# A helical minibinder against a DUF302 domain-containing protein

The target was a DUF302 domain-containing protein from Alphaproteobacteria: MRTLGVAFGVMLTTAVPAQADEILTRPSGRSVTETLDRLQAQATEGGFTVVARVPHAKAARGVGMDLRPTEALIFGNPKGGTPLMACDQRIGLDLPLRALAWEDAGGKVWLMMPDPGAFRSRYGLGTACDGPIQAMRASIERLMDKATEP

The starting design was a minibinder of 91 residues: LEEERKEIEELTEEFQEVAEEALEEAEKLKNPKARQIQLGAVEFYLEDYMNDVERNKDSESEDVLESLISILQKAIEIMQGILQNIIDFAN

A model of the two together, with the target as the first chain:
Amino acid sequence: MRTLGVAFGVMLTTAVPAQADEILTRPSGRSVTETLDRLQAQATEGGFTVVARVPHAKAARGVGMDLRPTEALIFGNPKGGTPLMACDQRIGLDLPLRALAWEDAGGKVWLMMPDPGAFRSRYGLGTACDGPIQAMRASIERLMDKATEP
Amino acid sequence: LEEERKEIEELTEEFQEVAEEALEEAEKLKNPKARQIQLGAVEFYLEDYMNDVERNKDSESEDVLESLISILQKAIEIMQGILQNIIDFAN
Repeated sequence: MRTLGVAFGVMLTTAVPAQADEILTRPSGRSVTETLDRLQAQATEGGFTVVARVPHAKAARGVGMDLRPTEALIFGNPKGGTPLMACDQRIGLDLPLRALAWEDAGGKVWLMMPDPGAFRSRYGLGTACDGPIQAMRASIERLMDKATEP
Repeated sequence: LEEERKEIEELTEEFQEVAEEALEEAEKLKNPKARQIQLGAVEFYLEDYMNDVERNKDSESEDVLESLISILQKAIEIMQGILQNIIDFAN
């Protein structure tokens, strides 16, 4: 081995910008509206408050433009959000949580949410914030899984 | 279904035990801000998962119960991680 960077050439796949603004994504076998209806129900039952439902495609039609089905759900729980913001108030820029359901050109439906795991690197947080981040990420993943399960 | 319900009861008890230990360790933290952060995280996660358990534990669906078992197993791992972070922070 000439100690050259061939191994780091393989590491290029590990350097993919998957770490910058990571997004949690799930496919859904349901319509955009139905996917968010399920997410909203699960979130409400889990103690989250729905702040808004954002009907992007409907809003687009309101300005005379066509957009494939696209809706957002904005929801939060201060019991989870307050520990995060106590770590760093700037996390409030990323709260309340937001989810996007959308239909791609092939007709597939996707559910996406920002990954709270990105907060650590985005804001330069110490390990004391790992617990609150981990708790919120785990809650989000569970809600997304339930919203999209067959 | 009786086997799944029994496993759910055992996993729930284990989850709650880990959460109580995490609460105890968080209460020991001298820094009030650190204590608030860690207590808040544990309390949020405990409540979030216990709501899910209470909604689903009596389901007649084997699929729902099996999903809940998987969820609880992961929940215990996450709570153990939270507990370990609190312990590491205190040291």

The site was largely helical. At its centre, target residues including Phe48, Gly80, Ala135 and Met136 formed a mostly nonpolar surface, which continued past Pro132 to Ala86, Cys87 and Ala128. The opposite flank carried the target's charged Glu45, Arg142 and Lys146. The binder laid its second helix across this site, with its third helix alongside.

All structures and outcomes were computed rather than measured, so every effect on binding is a prediction. Each mutant was made from the running best and compared with it.

## The charged flank and the patch around target Pro132

Introduced into the binder, Tyr49→Ala improved the predicted affinity. The tyrosine, on the second helix, had rested against target Arg142, which alanine hardly reached. Nearby, binder Asp48 gained packing against target Ser139, while binder Asp52 lost its packing on Arg142. The ring was evidently dispensable, and its removal may have let the neighbouring polar groups settle more favourably. The mutation was carried forward.

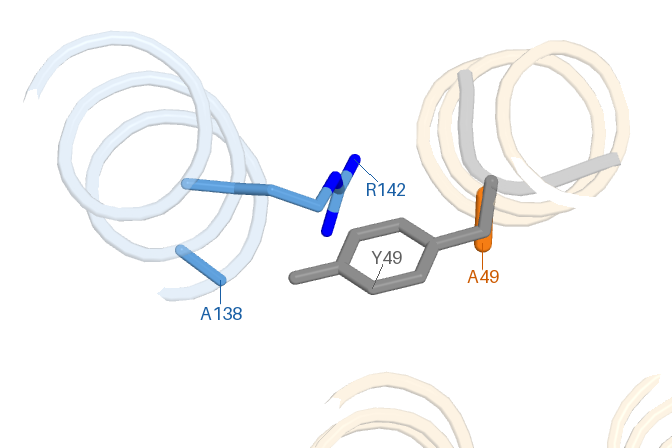
Binder Tyr49→Ala, with the old side chain in gray, the new one in orange, and target Ala138 and Arg142 in blue. The close-ups each come from a single predicted structure, whose polar contacts are dashed; a bond that most other predictions lack is treated as absent in the text.

With Ile37→Ala, the modelled binder appeared to hold the target less tightly. Ile37, also on the second helix, had packed against target Ala86, Cys87 and Pro132, whereas alanine only grazed these residues and Pro83. Binder Lys33 also lost its hydrogen bond to the backbone of target Ala86, and binder Phe44 its contact with target Asn77. A methyl group was probably too small to fill this nonpolar patch, and isoleucine was retained.

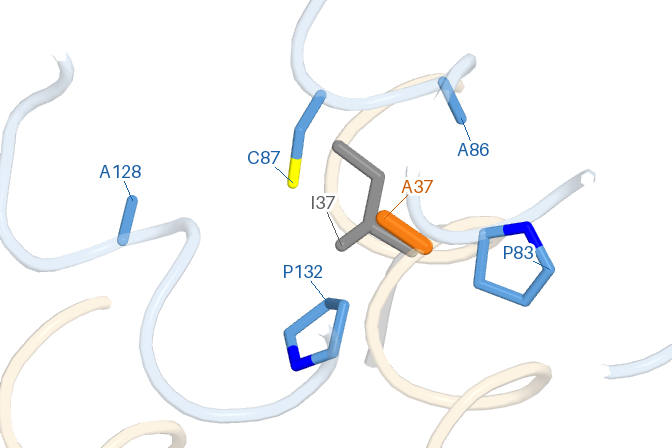
Binder Ile37→Ala beside target Pro83, Ala86, Cys87, Ala128 and Pro132.

Given Arg55→Ala, binding was expected to be essentially unaltered. Near the end of the second helix, the arginine had formed a salt bridge with target Glu45 and hydrogen bonds to that residue's backbone and to target Gln42, but it also lay near the like charge of target Lys146. Alanine kept only the packing on Glu45. Binder Asp52 regained contact with target Arg142 while coming close to the negative Glu45. Lost attraction and relieved repulsion may have roughly cancelled. The running best kept Arg55.

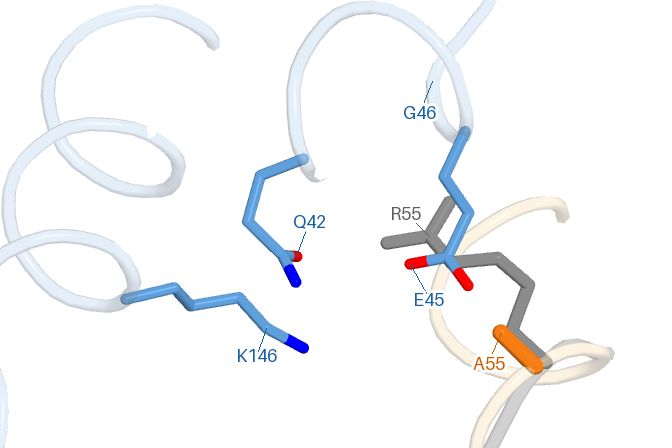
Binder Arg55→Ala with target Gln42, Glu45, Gly46 and Lys146.

As for Ile37→Leu, this mutant was predicted to bind far more loosely and was set aside. Leucine still met target Cys87 and Pro132, but no longer Ala86. As with alanine, binder Lys33 lost its hydrogen bond and binder Phe44 its contact with target Asn77. Leucine matches isoleucine in size but branches one carbon farther from the backbone, so the patch seemed to select for shape as well as hydrophobicity.

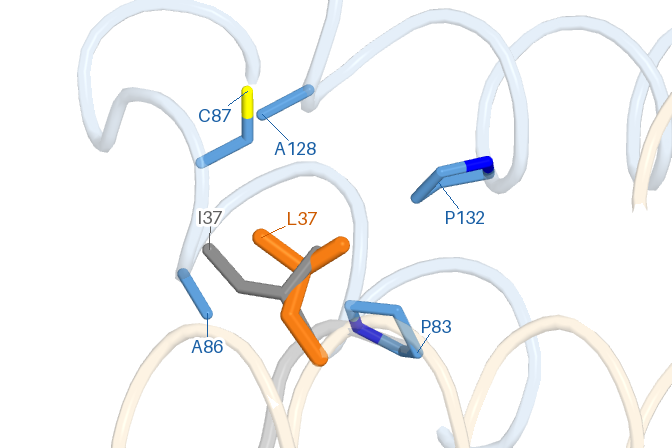
Binder Ile37→Leu among target Pro83, Ala86, Cys87, Ala128 and Pro132.

Applied at the same position, Ile37→His was predicted to be severely detrimental to binding. No reliable arrangement of the complex emerged, so the new contacts could not be described. A flat, polar ring was presumably a poor substitute for the aliphatic branch that had fitted against target Ala86, Cys87 and Pro132. Isoleucine again remained.

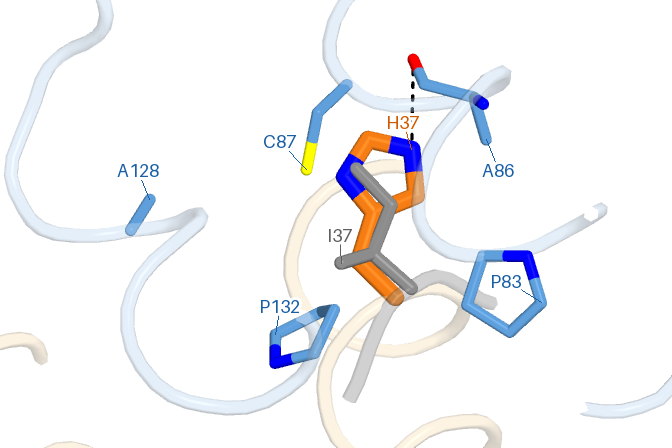
Binder Ile37→His, shown with target Pro83, Ala86, Cys87, Ala128 and Pro132.

## The rim at target Ala128 and Pro83

Introduced into the third helix, Phe89→Leu gave a better computed affinity and was carried forward. Both side chains lay against target Ala128, so the contacts did not explain the gain. One possibility is that the smaller leucine was more easily accommodated at this edge of the interface.

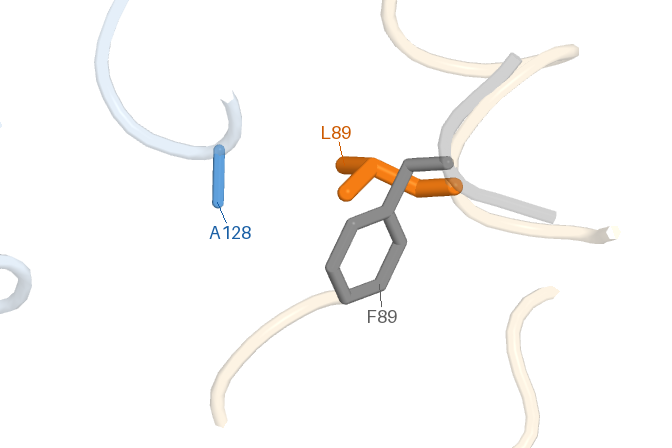
Binder Phe89→Leu next to target Ala128.

With Gly40→Tyr, the binder was predicted to grip the target less tightly. The glycine, in the middle of the second helix, had made only glancing contact with target Lys79 and Pro83. Tyrosine packed against Pro83, but binder Phe44, a turn away, lost contact with target Asn77. The added bulk may have disturbed the seating of the helix, costing more than the new contact returned. Glycine was kept.

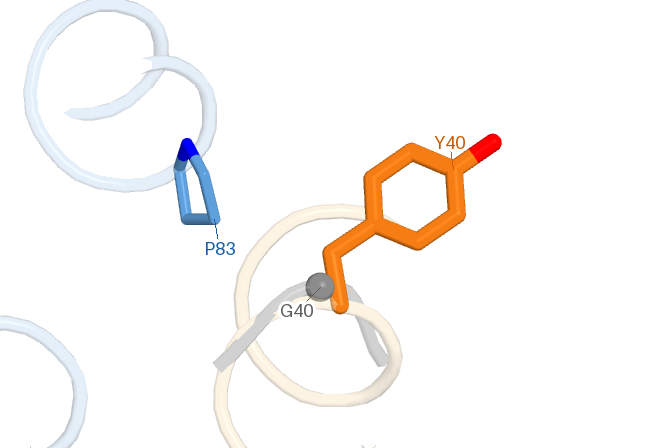
Binder Gly40→Tyr next to target Pro83.

Given Ala34→Ile, improved binding was expected. Early in the second helix, the alanine had made no persistent contact with the target, whereas isoleucine reached target Ala128. The larger side chain probably buried additional nonpolar surface, and it did so without costing contacts elsewhere. This mutant became the running best.

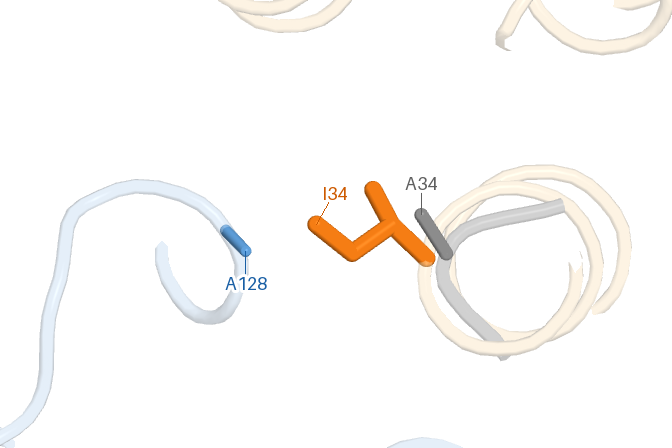
Binder Ala34→Ile beside target Ala128.

## The central surface and target Arg142 and Lys146

In the case of Ile71→Met, predicted binding was much like that of the running best. Either side chain leaned from the third helix onto target Arg142. Binder Asp52 gained packing on that arginine, while binder Asp48 lost a backbone-mediated hydrogen bond with it. Exchanging one nonpolar residue for another seemed to offer this charged region little, and the mutation was not adopted.

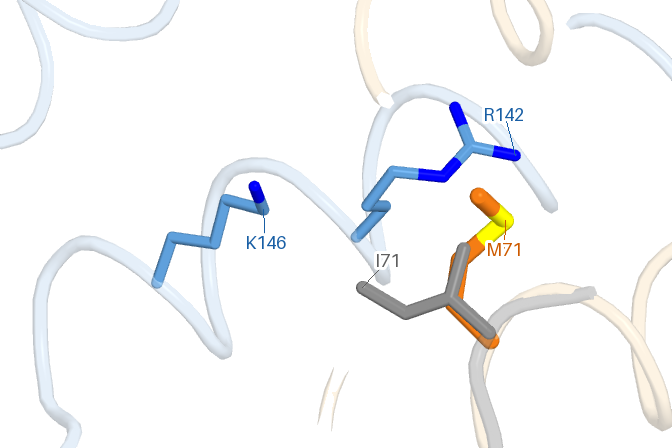
Binder Ile71→Met with target Arg142 and Lys146.

Applied to the second helix, Phe44→Leu was predicted to be highly detrimental to binding. The phenylalanine had occupied the centre of the site, touching target Phe48, Asn77, Lys79, Gly80, Ala135, Met136 and Ser139. The leucine mutant could not be placed on the target with any certainty. Leucine probably lacked the reach and flat face needed to span this surface, which suggested that the ring served as an anchor. Phe44 stayed.

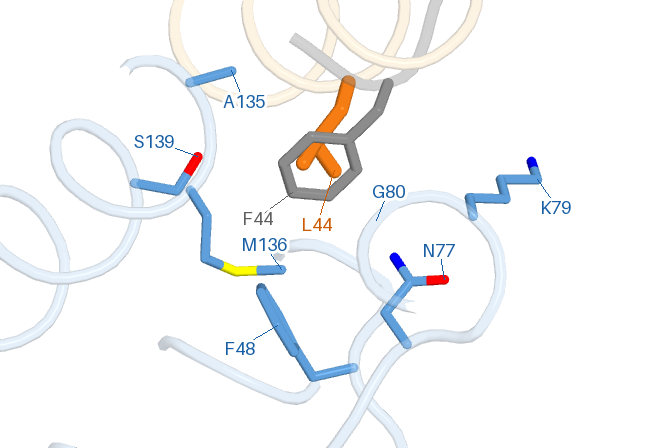
Binder Phe44→Leu among target Phe48, Asn77, Lys79, Gly80, Ala135, Met136 and Ser139.

Introduced together, Asn51→Ile and Asp52→Asn left the predicted affinity about the same. Late in the second helix, Asn51 had only brushed target Glu45, Gly46 and Gly47, and isoleucine now packed against Gly46. At binder position 52, the neutral amide lay against target Arg142 but gave up the salt bridges to it and to target Lys146. Binder Asp48 also lost its backbone-mediated hydrogen bond with Arg142. New packing may have offset lost charge pairing, although neither mutation was examined alone. Neither was kept.

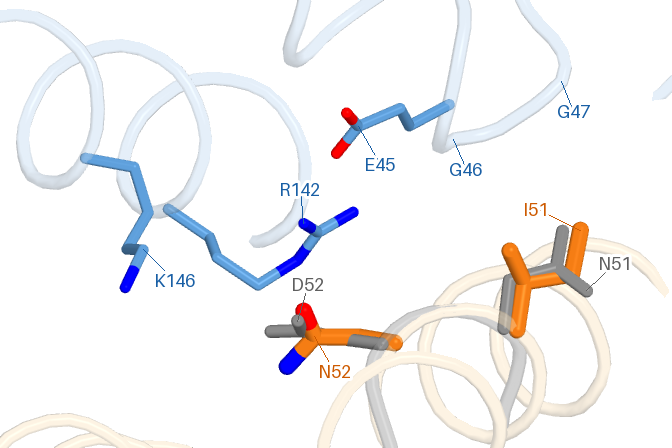
Binder Asn51→Ile and Asp52→Asn with target Glu45, Gly46, Gly47, Arg142 and Lys146.

With Gly40→Met and Asp48→Glu, both on the second helix, modelled binding appeared weaker. Methionine packed against target Thr82 and Pro83, where glycine had offered little. Glutamate preserved the aspartate's contacts with target Ser139 and its salt bridge to target Arg142, but not the backbone-mediated hydrogen bond. Binder Glu47 lost packing on target Lys79, while binder Asp52 gained it on target Lys146. Crowding at position 40 would agree with the tyrosine mutant, but the longer acid could also have contributed. The pair was discarded.

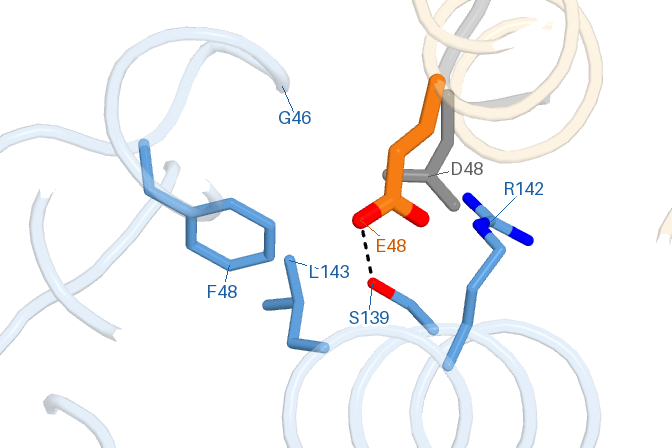
Binder Asp48→Glu with target Gly46, Phe48, Ser139, Arg142 and Leu143.

Given Ala49→Thr and Ile71→Asp, binding was expected to improve. Threonine formed a hydrogen bond to target Arg142, which alanine had scarcely contacted. Aspartate maintained the isoleucine's packing on that arginine and added a salt bridge to target Lys146. Arg142 also gained a hydrogen bond with binder Tyr45 and packing from binder Asp52, while losing its backbone-mediated bond with binder Asp48. Short polar side chains plausibly complemented these basic residues better than hydrocarbons had, though the gain could not be assigned to either mutation alone. Both were carried forward.

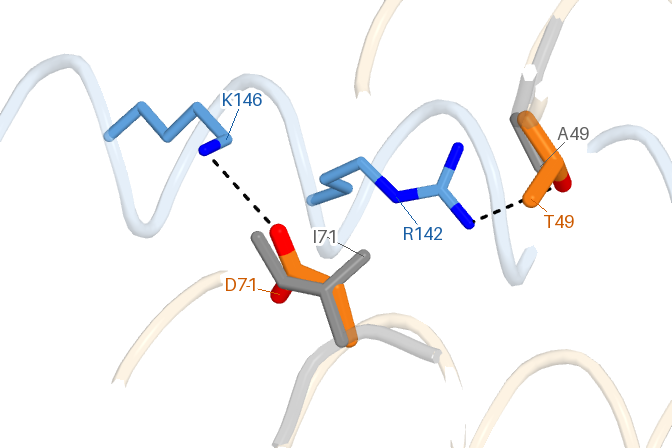
Binder Ala49→Thr and Ile71→Asp beside target Arg142 and Lys146.

As for Tyr45→Lys, the prediction was looser binding. From the second helix, the tyrosine had covered target Ala135 and Ala138 and hydrogen-bonded to target Arg142, whereas lysine merely skimmed the alanines. Hydrogen bonds from binder Thr49 to Arg142 and from binder Arg55 to the backbone of target Glu45 also disappeared. Binder Asn51 gained packing on target Gly46, and binder Ser67 a hydrogen bond to target Lys146. These gains apparently could not make up for losing the ring and placing a positive charge near an arginine. Tyrosine was retained.

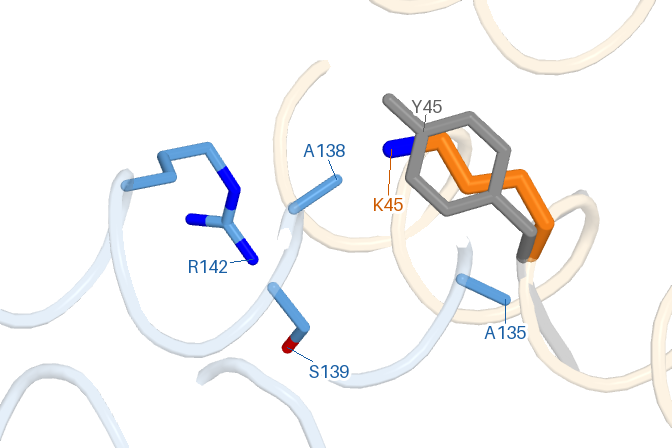
Binder Tyr45→Lys with target Ala135, Ala138, Ser139 and Arg142.

## Backbone and side-chain contacts near target Pro132

Applied together, Lys33→Leu and Gln38→Asp were predicted to be detrimental to binding. In the early turns of the second helix, Lys33 and Gln38 had hydrogen-bonded to the backbone of target Ala86 and Ala128, respectively, and their replacements were left with only marginal contact. Neither leucine nor a charged aspartate can donate a side-chain hydrogen bond to a backbone carbonyl, which probably accounted for the loss. Their separate shares were unresolved, and neither was adopted.

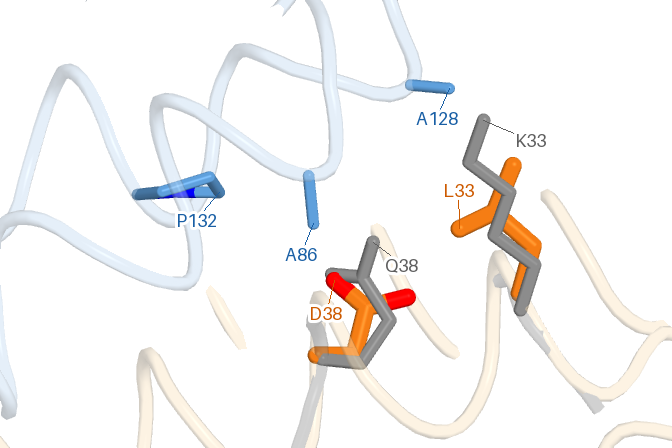
Binder Lys33→Leu and Gln38→Asp with target Ala86, Ala128 and Pro132.

Introduced into the binder, Ala41→Leu and Ser59→Ala greatly compromised the predicted affinity. Position 59, in a loop, had no lasting target contact in either form. Ala41, on the second helix, had sat against target Pro132, and leucine reached target Pro83 as well. Binder Ile37 exchanged its packing on target Cys87 and Pro132 for Pro83, and binder Gln38 lost its hydrogen bond to target Ala128. Farther along, binder Thr49 gained packing on target Arg142, and binder Asn56 a hydrogen bond to target Lys146. This pattern suggested that leucine had wedged the helix out of position, although an effect of the loop mutation could not be excluded. The running best was unchanged.

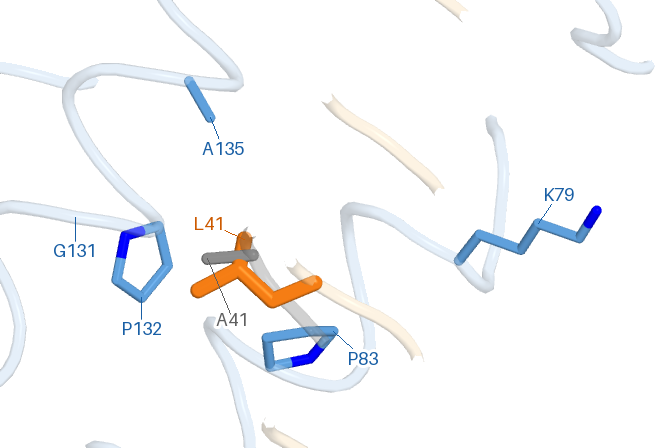
Binder Ala41→Leu among target Lys79, Pro83, Gly131, Pro132 and Ala135.

## The interface as a whole

The best design overall differed from the start by Ala34→Ile, Tyr49→Thr (by way of alanine), Ile71→Asp and Phe89→Leu, and it was predicted to bind far better.

Its sequence was: LEEERKEIEELTEEFQEVAEEALEEAEKLKNPKIRQIQLGAVEFYLEDTMNDVERNKDSESEDVLESLISDLQKAIEIMQGILQNIIDLAN

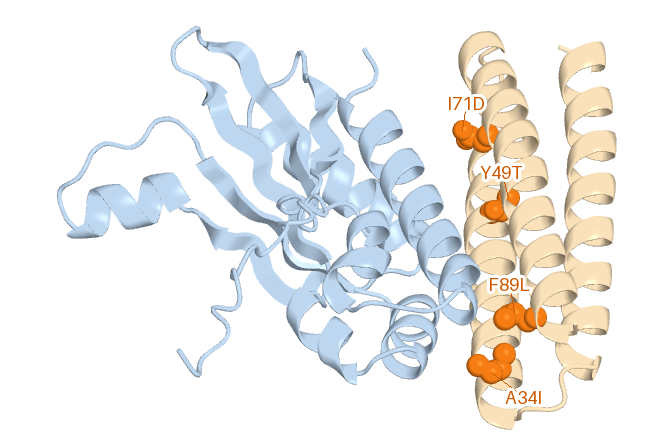
The final complex, with the target in pale blue, the binder in pale orange, and the side chains that differ from the start as orange spheres.

The predictions favoured a binder whose second helix fitted closely onto the nonpolar surface, anchored by an aromatic Phe44 and a β-branched Ile37. They also favoured Tyr45, which combined packing with a hydrogen bond, and small residues at binder positions 40 and 41. At the rim around target Ala128, the aliphatic Ile34 and Leu89 were preferred.

Evidence from paired mutations supported hydrogen-bond donors at binder positions 33 and 38, and the short polar combination of Thr49 and Asp71 opposite target Arg142 and Lys146. Binder Arg55, and positions 51 and 52 when changed together, were more tolerant. The predictions argued against reshaping the anchors, even to leucine, against replacing binder Tyr45 with lysine, and against adding bulk where the helix already lay close to the target.